Mutating an antibody Fv against a bacterial heavy metal transporter

The site on this bacterial heavy metal transporter posed a problem of mixed chemistry. A binder had to cover a small patch of phenylalanine, methionine and leucine while also satisfying the asparagines, lysines and exposed loop backbone around it.

Target sequence, possibly a single domain of the protein: MKKTYKLENLGCANCANLMGEHISKLDGVSNAKVNFMLSKLTVEVEEGKEVPSKEELQNVIKKIENQCVIL

Starting Fv: VH: EVQLVESGGGLVQPGGSLRLSCAASGFSLSGYITHWVRQAPGKGLEWVASIFHEENVISYADSVKGRFTISADTSKNTAYLQMNSLRAEDTAVYYCARNRNEVNPDDTNQSAMAMAYWGQGTLVTVSS VL: DIQMTQSPSSLSASVGDRVTITCRASQSIYNGLAWYQQKPGKAPKLLIYSASSLQSGVPSRFSGSRSGTDFTLTISSLQPEDFATYYCQQYHSRPQTFGQGTKVEIK

Nothing was measured in the lab, so every structure and outcome here came from computation. Residues are numbered sequentially along each chain, not by an antibody scheme. Each mutant was made from the running best, initially the starting Fv.

Mutant 1. The binder with heavy-chain Ala112Phe was predicted to underperform the running best by a wide margin. Ala112, in CDR-H3, had rested against target Met37, and the mutant could not be placed reliably on the target. A phenyl ring was probably too large for a space that suited a methyl group.

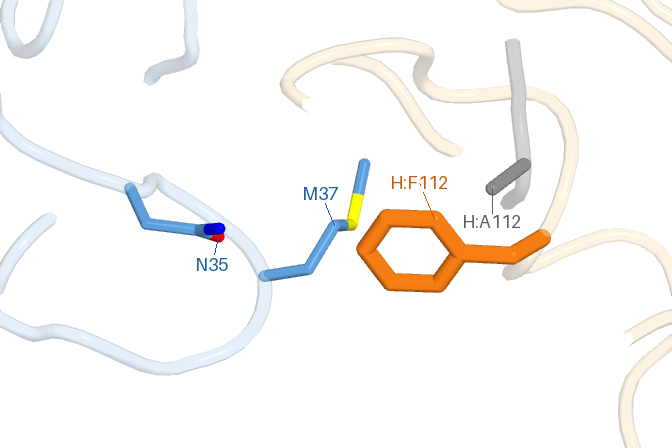
Heavy-chain Ala112Phe near target Asn35 and Met37, with the old side chain gray, the new one orange and target residues blue. These views use one predicted model apiece and draw its polar contacts as dashes; the description keeps to bonds found in a majority of the models.

Mutant 2. After heavy-chain Gln110Lys and light-chain Tyr30Lys, the binder was expected to bind far more loosely. Gln110 had only grazed target Ala13 and Phe36, while Tyr30, in CDR-L1, had both packed against target Asn14 and hydrogen-bonded to it. No trustworthy complex emerged. Losing the ring or adding positive charge near a lysine-bearing site may have been responsible.

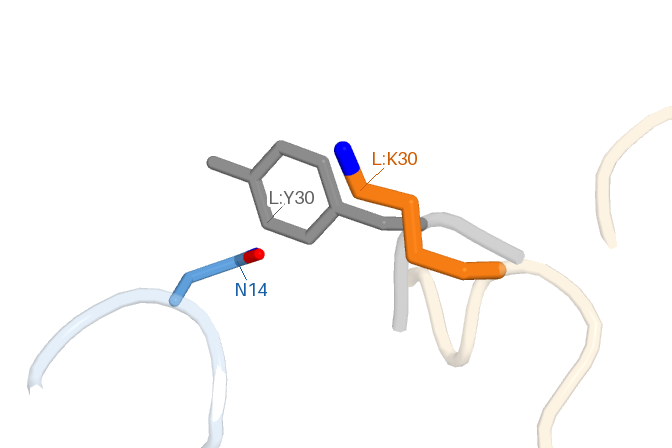
Light-chain Tyr30Lys beside target Asn14.

Mutant 3. With heavy-chain Ile33Val/Asp107Thr, the binder was predicted to bind the target worse. Val33, in CDR-H1, made fuller contact with target Met37 than isoleucine had. However, Thr107 lacked the hydrogen bond that Asp107 had made to target Asn35 through a backbone group, and heavy-chain Thr108 also left Asn35. A β-branched residue may have reshaped this stretch of CDR-H3.

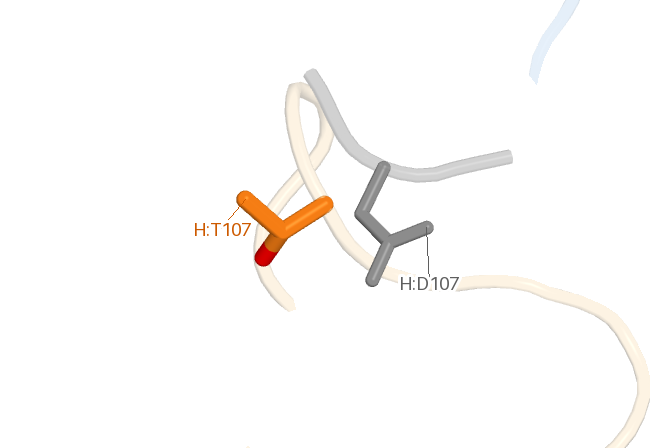
Heavy-chain Asp107Thr, with no target residue near enough to be drawn.

Mutant 4. The modelled outcome of heavy-chain Phe52Leu and light-chain His92Lys was a large loss of binding. Phe52, in CDR-H2, had covered target Leu38. His92, in CDR-L3, had lain against target Ala13 and Asn14, with a main-chain hydrogen bond to Ala13. Both ends of the interface were altered at once, and with no dependable structure neither mutation could be singled out.

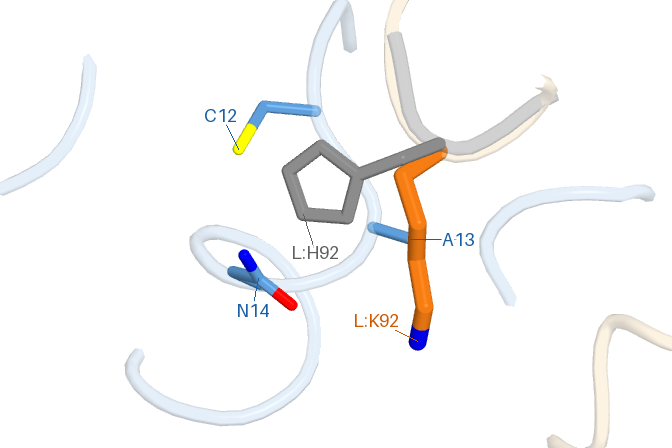
Light-chain His92Lys beside target Cys12, Ala13 and Asn14.

Mutant 5. The binder with heavy-chain Asp106Gly and light-chain Tyr30Trp fell short of the running best in the prediction. Gly106 kept the backbone hydrogen bond to target Lys33, though glycine removed a negative charge and may have loosened the loop. Trp30 still lay against target Asn14 but did not reproduce tyrosine's hydrogen bond.

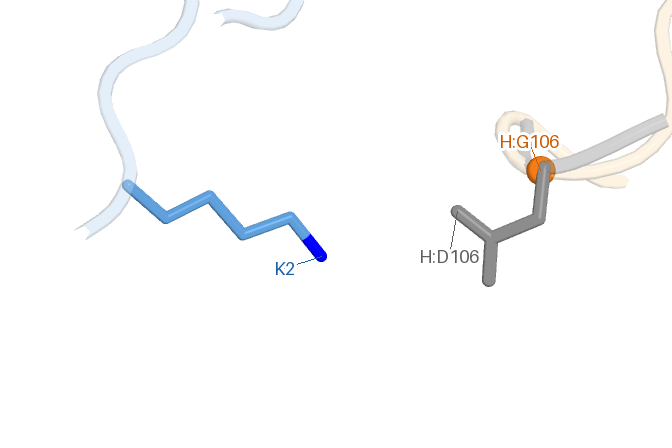
Heavy-chain Asp106Gly near target Lys2.

Mutant 6. After light-chain Tyr30Phe/Tyr91His, the binder was expected to bind more loosely. Phe30 kept the ring against target Asn14 but, lacking a hydroxyl, lost the hydrogen bond. Position 91 only brushed target Phe36 with either side chain, and heavy-chain Thr108 slipped off target Asn35. The missing hydroxyl was a plausible cause, although it was not tested alone.

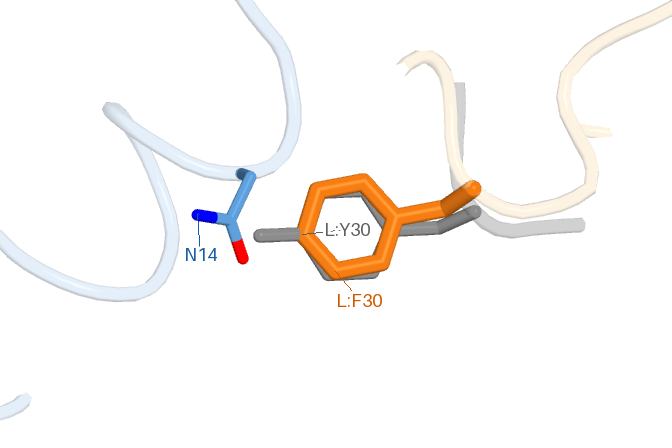
Light-chain Tyr30Phe beside target Asn14.

Mutant 7. With heavy-chain Phe52Trp and light-chain Ser93Arg, predicted binding was worse. Trp52 covered target Leu38 as phenylalanine had. Where Ser93 had skimmed the surface, Arg93 reached target Cys12 and formed a salt bridge with target Glu65. These added contacts did not explain the decline.

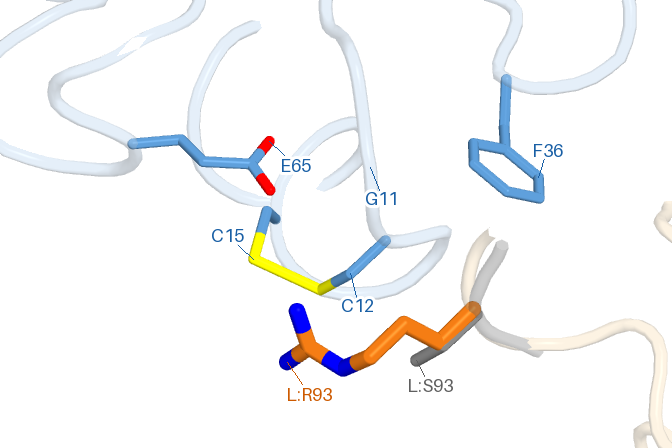
Light-chain Ser93Arg among target Gly11, Cys12, Cys15, Phe36 and Glu65.

Mutant 8. The computed outcome of light-chain Tyr30Ser was a loss of binding. Serine kept a hydroxyl but scarcely reached target Asn14, giving up both the packing and the hydrogen bond. This lone mutation suggested that tyrosine suited the position by combining a flat surface with a polar tip at the right distance.

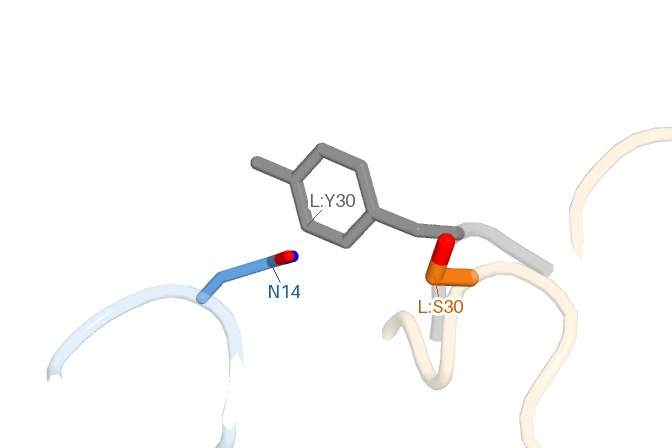
Light-chain Tyr30Ser beside target Asn14.

Mutant 9. The binder with heavy-chain Ile33Phe was predicted to outbind the running best. Isoleucine had made only glancing contact with target Met37, whereas the ring lay against both Met37 and Leu38. Light-chain Arg94 also gained a hydrogen bond to target Ser39. The larger side chain probably buried more of the exposed hydrophobic patch, and this mutant became the running best.

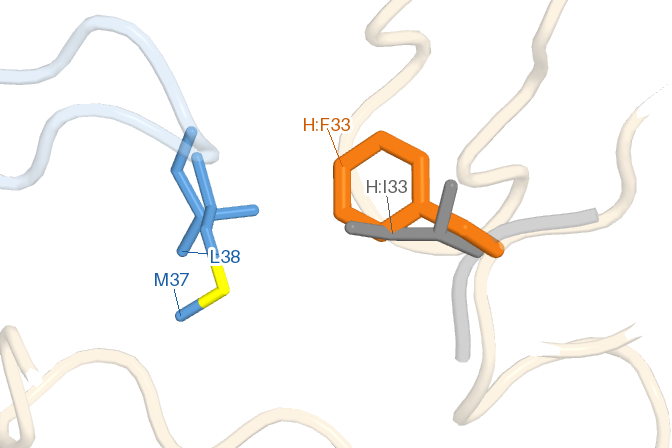
Heavy-chain Ile33Phe beside target Met37 and Leu38.

Mutant 10. After heavy-chain Met113Gln and light-chain Ser93Tyr, the binder was expected to bind tighter. Gln113, in CDR-H3, extended methionine's contact with target Met37 to Phe36 as well. Tyr93 settled against target Cys12, which serine had hardly reached. New backbone hydrogen bonds joined heavy-chain Asn104 to target Asn35 and light-chain His92 to target Asn14. The credit could not be divided, and both mutations were carried forward.

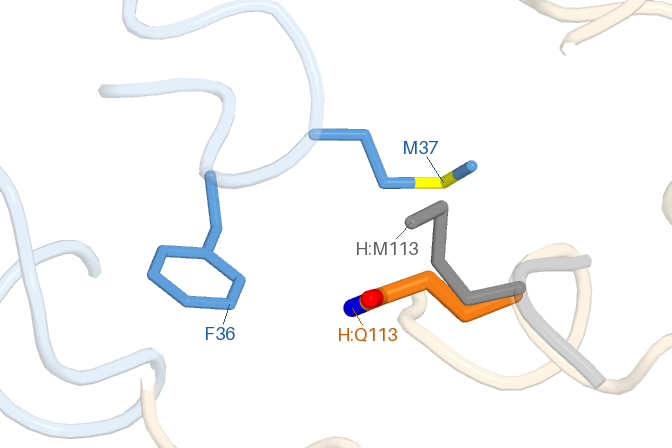
Heavy-chain Met113Gln beside target Phe36 and Met37.

Mutant 11. With heavy-chain Glu55Ile/Val57Asn, the binder was predicted to bind far worse. In the running best, Glu55 of CDR-H2 had formed salt bridges with target Lys6 and Lys40. Ile55 lost both, though it kept a backbone hydrogen bond to Lys6 and touched target Leu38. Asn57 traded valine's packing on Leu38 for a hydrogen bond to its backbone. Leaving the lysines without their acidic partner was probably costly, as was setting an amide beside leucine.

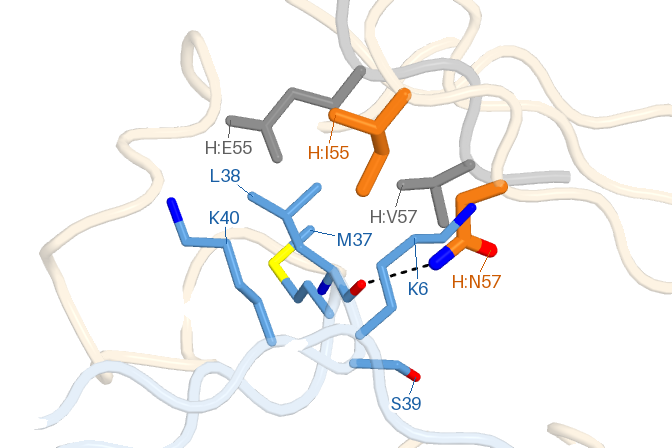
Heavy-chain Glu55Ile/Val57Asn near target Lys6, Met37, Leu38, Ser39 and Lys40.

Mutant 12. The modelled outcome of heavy-chain Phe33Val/Gln110Met was a large loss of binding. Val33 still met target Met37 but no longer reached Leu38. Met110 kept glutamine's contact with target Ala13 and added Phe36. The result fitted the value of the ring at position 33, although losing the amide at 110 may also have mattered.

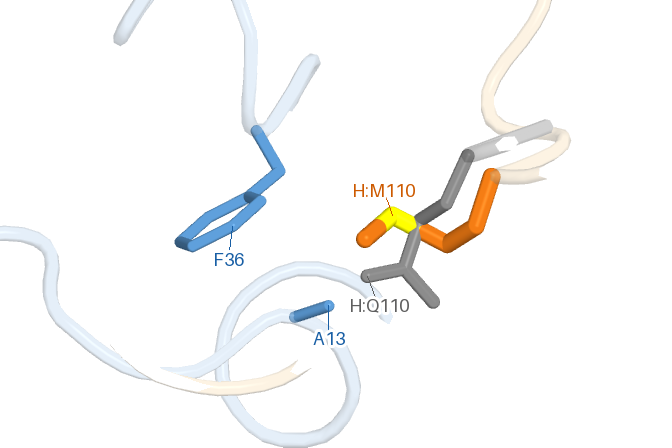
Heavy-chain Gln110Met beside target Ala13 and Phe36.

Mutant 13. The binder with heavy-chain Pro105Ala and light-chain Tyr30Trp was predicted to underperform the running best. Ala105 retained the backbone hydrogen bond to target Asn35 but lost proline's contact with target Leu38, and presumably some stiffness in CDR-H3. Trp30 again touched target Asn14 without a hydrogen bond. Either loss could have accounted for the result.

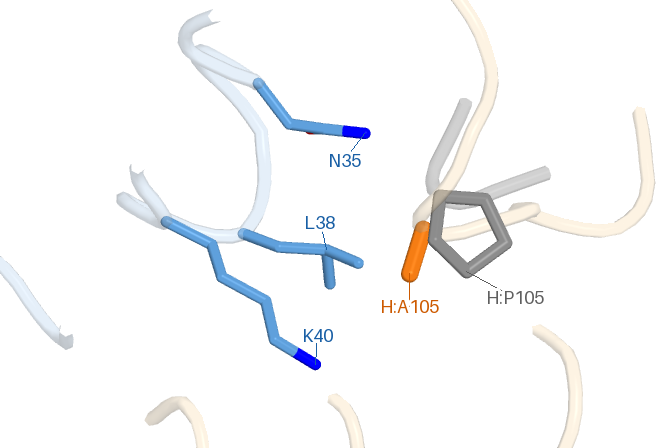
Heavy-chain Pro105Ala near target Asn35, Leu38 and Lys40.

Mutant 14. After light-chain Ile29Val/His92Asn, the binder was expected to bind tighter. Position 29 had no lasting target contact before or after. Asn92 gave up histidine's packing but kept the hydrogen bonds to the backbone of target Ala13 and Asn14. Heavy-chain Asn99 now met target Met37, and heavy-chain Gln110 hydrogen-bonded to target Asn17, while contacts with target Lys6, Leu38 and Ser39 thinned. The smaller residues may have let the Fv seat differently. Both were kept in the running best.

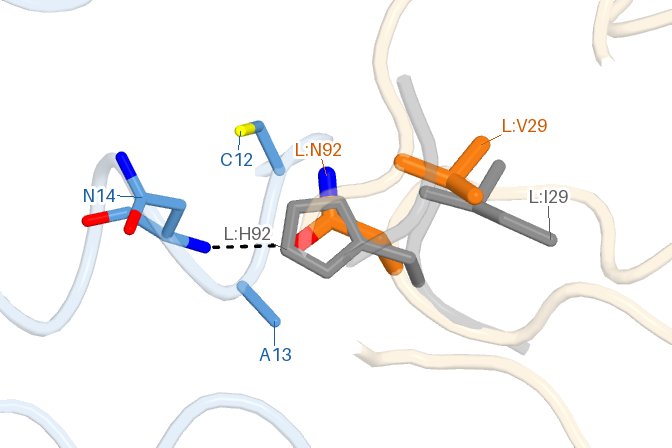
Light-chain Ile29Val/His92Asn near target Cys12, Ala13 and Asn14.

Mutant 15. With heavy-chain Glu102Tyr and light-chain Tyr93Ser, predicted binding was worse. Neither residue at 102 engaged the target consistently. Restoring Ser93 gave up the packing on target Cys12, and heavy-chain Gln110 lost its bond to target Asn17. This supported a role for the ring at 93, though an indirect effect from 102 remained possible.

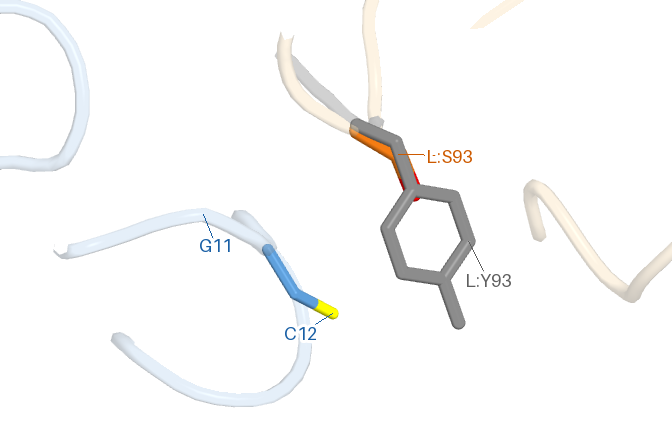
Light-chain Tyr93Ser beside target Gly11 and Cys12.

Mutant 16. The computed outcome of heavy-chain Val103Ile/Asp107Glu was no real change in binding. Ile103 added target Met37 to valine's contact with Leu38. The longer Glu107 formed a salt bridge with target Lys33 and kept the backbone bond to Asn35. Meanwhile heavy-chain Asp106 shifted from target Lys33 to Thr42, and heavy-chain Gln110 and Gln113 each lost some packing. Gains and losses appeared to cancel, and the running best was unchanged.

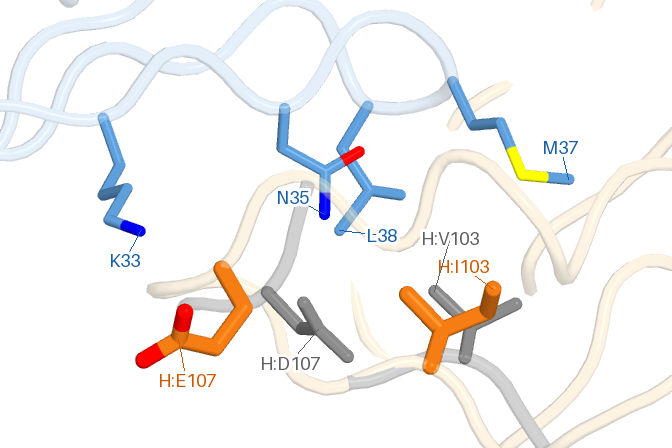
Heavy-chain Val103Ile/Asp107Glu near target Lys33, Asn35, Met37 and Leu38.

Mutant 17. The binder with light-chain Tyr30Glu/Asn92Asp trailed the running best in the prediction. Glu30 touched target Asn14, as tyrosine had. Asp92 kept the main-chain bond to target Ala13 but lost the bond to the Asn14 backbone, plausibly because a carboxylate cannot donate hydrogen as an amide does. The heavy-chain contacts from Asn99 to target Met37 and from Gln110 to target Asn17 also disappeared.

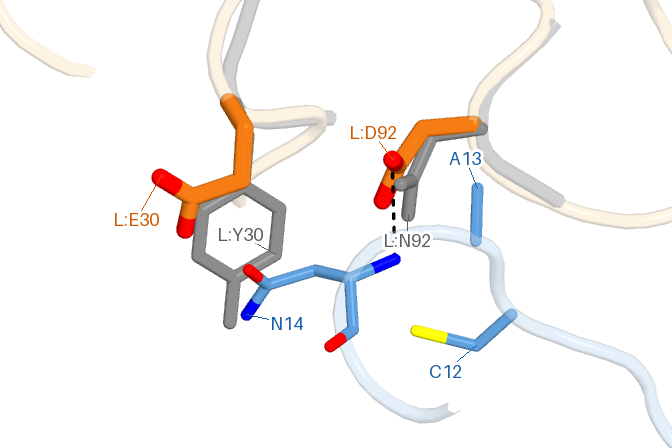
Light-chain Tyr30Glu/Asn92Asp near target Cys12, Ala13 and Asn14.

Mutant 18. After heavy-chain Gln113Gly and light-chain Arg94Lys, the binder was expected to bind about as before. Gly113 gave up nearly all of glutamine's contact with target Phe36 and Met37. Lys94, in CDR-L3, preserved arginine's packing on Phe36 and its bonds to the backbone of target Leu10, Gly11 and Phe36, while exchanging the Met37 backbone for Ser39. Heavy-chain Asp106 gained a salt bridge with target Lys40, and such rearrangements may have offset the lost side chain. Neither mutation was kept.

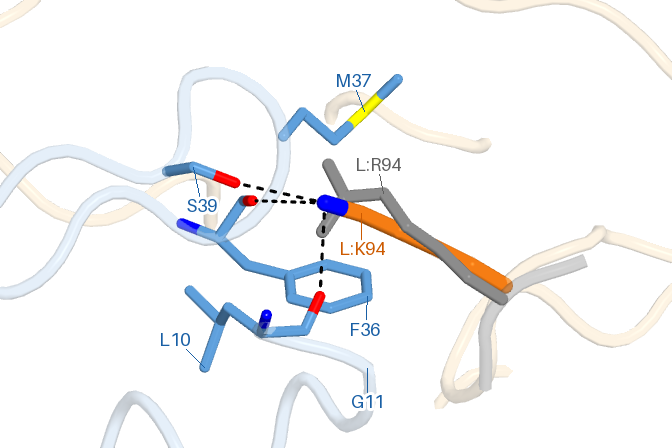
Light-chain Arg94Lys among target Leu10, Gly11, Phe36, Met37 and Ser39.

The best design overall was mutant 14, which carried heavy-chain Ile33Phe/Met113Gln and light-chain Ile29Val/His92Asn/Ser93Tyr. It had a confidently modelled interface and was predicted to bind far better than the starting Fv.

Final Fv: VH: EVQLVESGGGLVQPGGSLRLSCAASGFSLSGYFTHWVRQAPGKGLEWVASIFHEENVISYADSVKGRFTISADTSKNTAYLQMNSLRAEDTAVYYCARNRNEVNPDDTNQSAQAMAYWGQGTLVTVSS VL: DIQMTQSPSSLSASVGDRVTITCRASQSVYNGLAWYQQKPGKAPKLLIYSASSLQSGVPSRFSGSRSGTDFTLTISSLQPEDFATYYCQQYNYRPQTFGQGTKVEIK

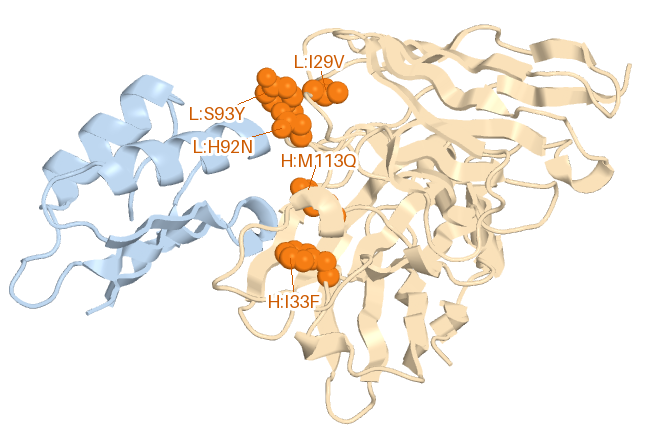
The final complex, with the target pale blue, the binder pale orange and side chains that differ from the start shown as orange spheres.

The predictions favored close hydrophobic cover for target Met37 and Leu38. An aromatic ring at heavy-chain 33 was the one gain traced to a single mutation, and heavy-chain Phe52, Val103 and Pro105 completed the cover. Around this patch, they favored a CDR-H3 that kept its backbone hydrogen bonds to target Lys33 and Asn35, and acidic residues, notably heavy-chain Glu55, facing the target's lysines.

On the light chain, they favored tyrosine at 30 against target Asn14, a small neutral amide at 92, a ring at 93 against target Cys12, and a long basic residue at 94 to bond with the target's backbone. They disfavored bulk at heavy-chain 112, mutants that removed the acid at heavy-chain 55, and every tested mutant that replaced light-chain Tyr30 or charged light-chain 92. Most of these preferences came from paired mutations, so they were less certain than those tested alone.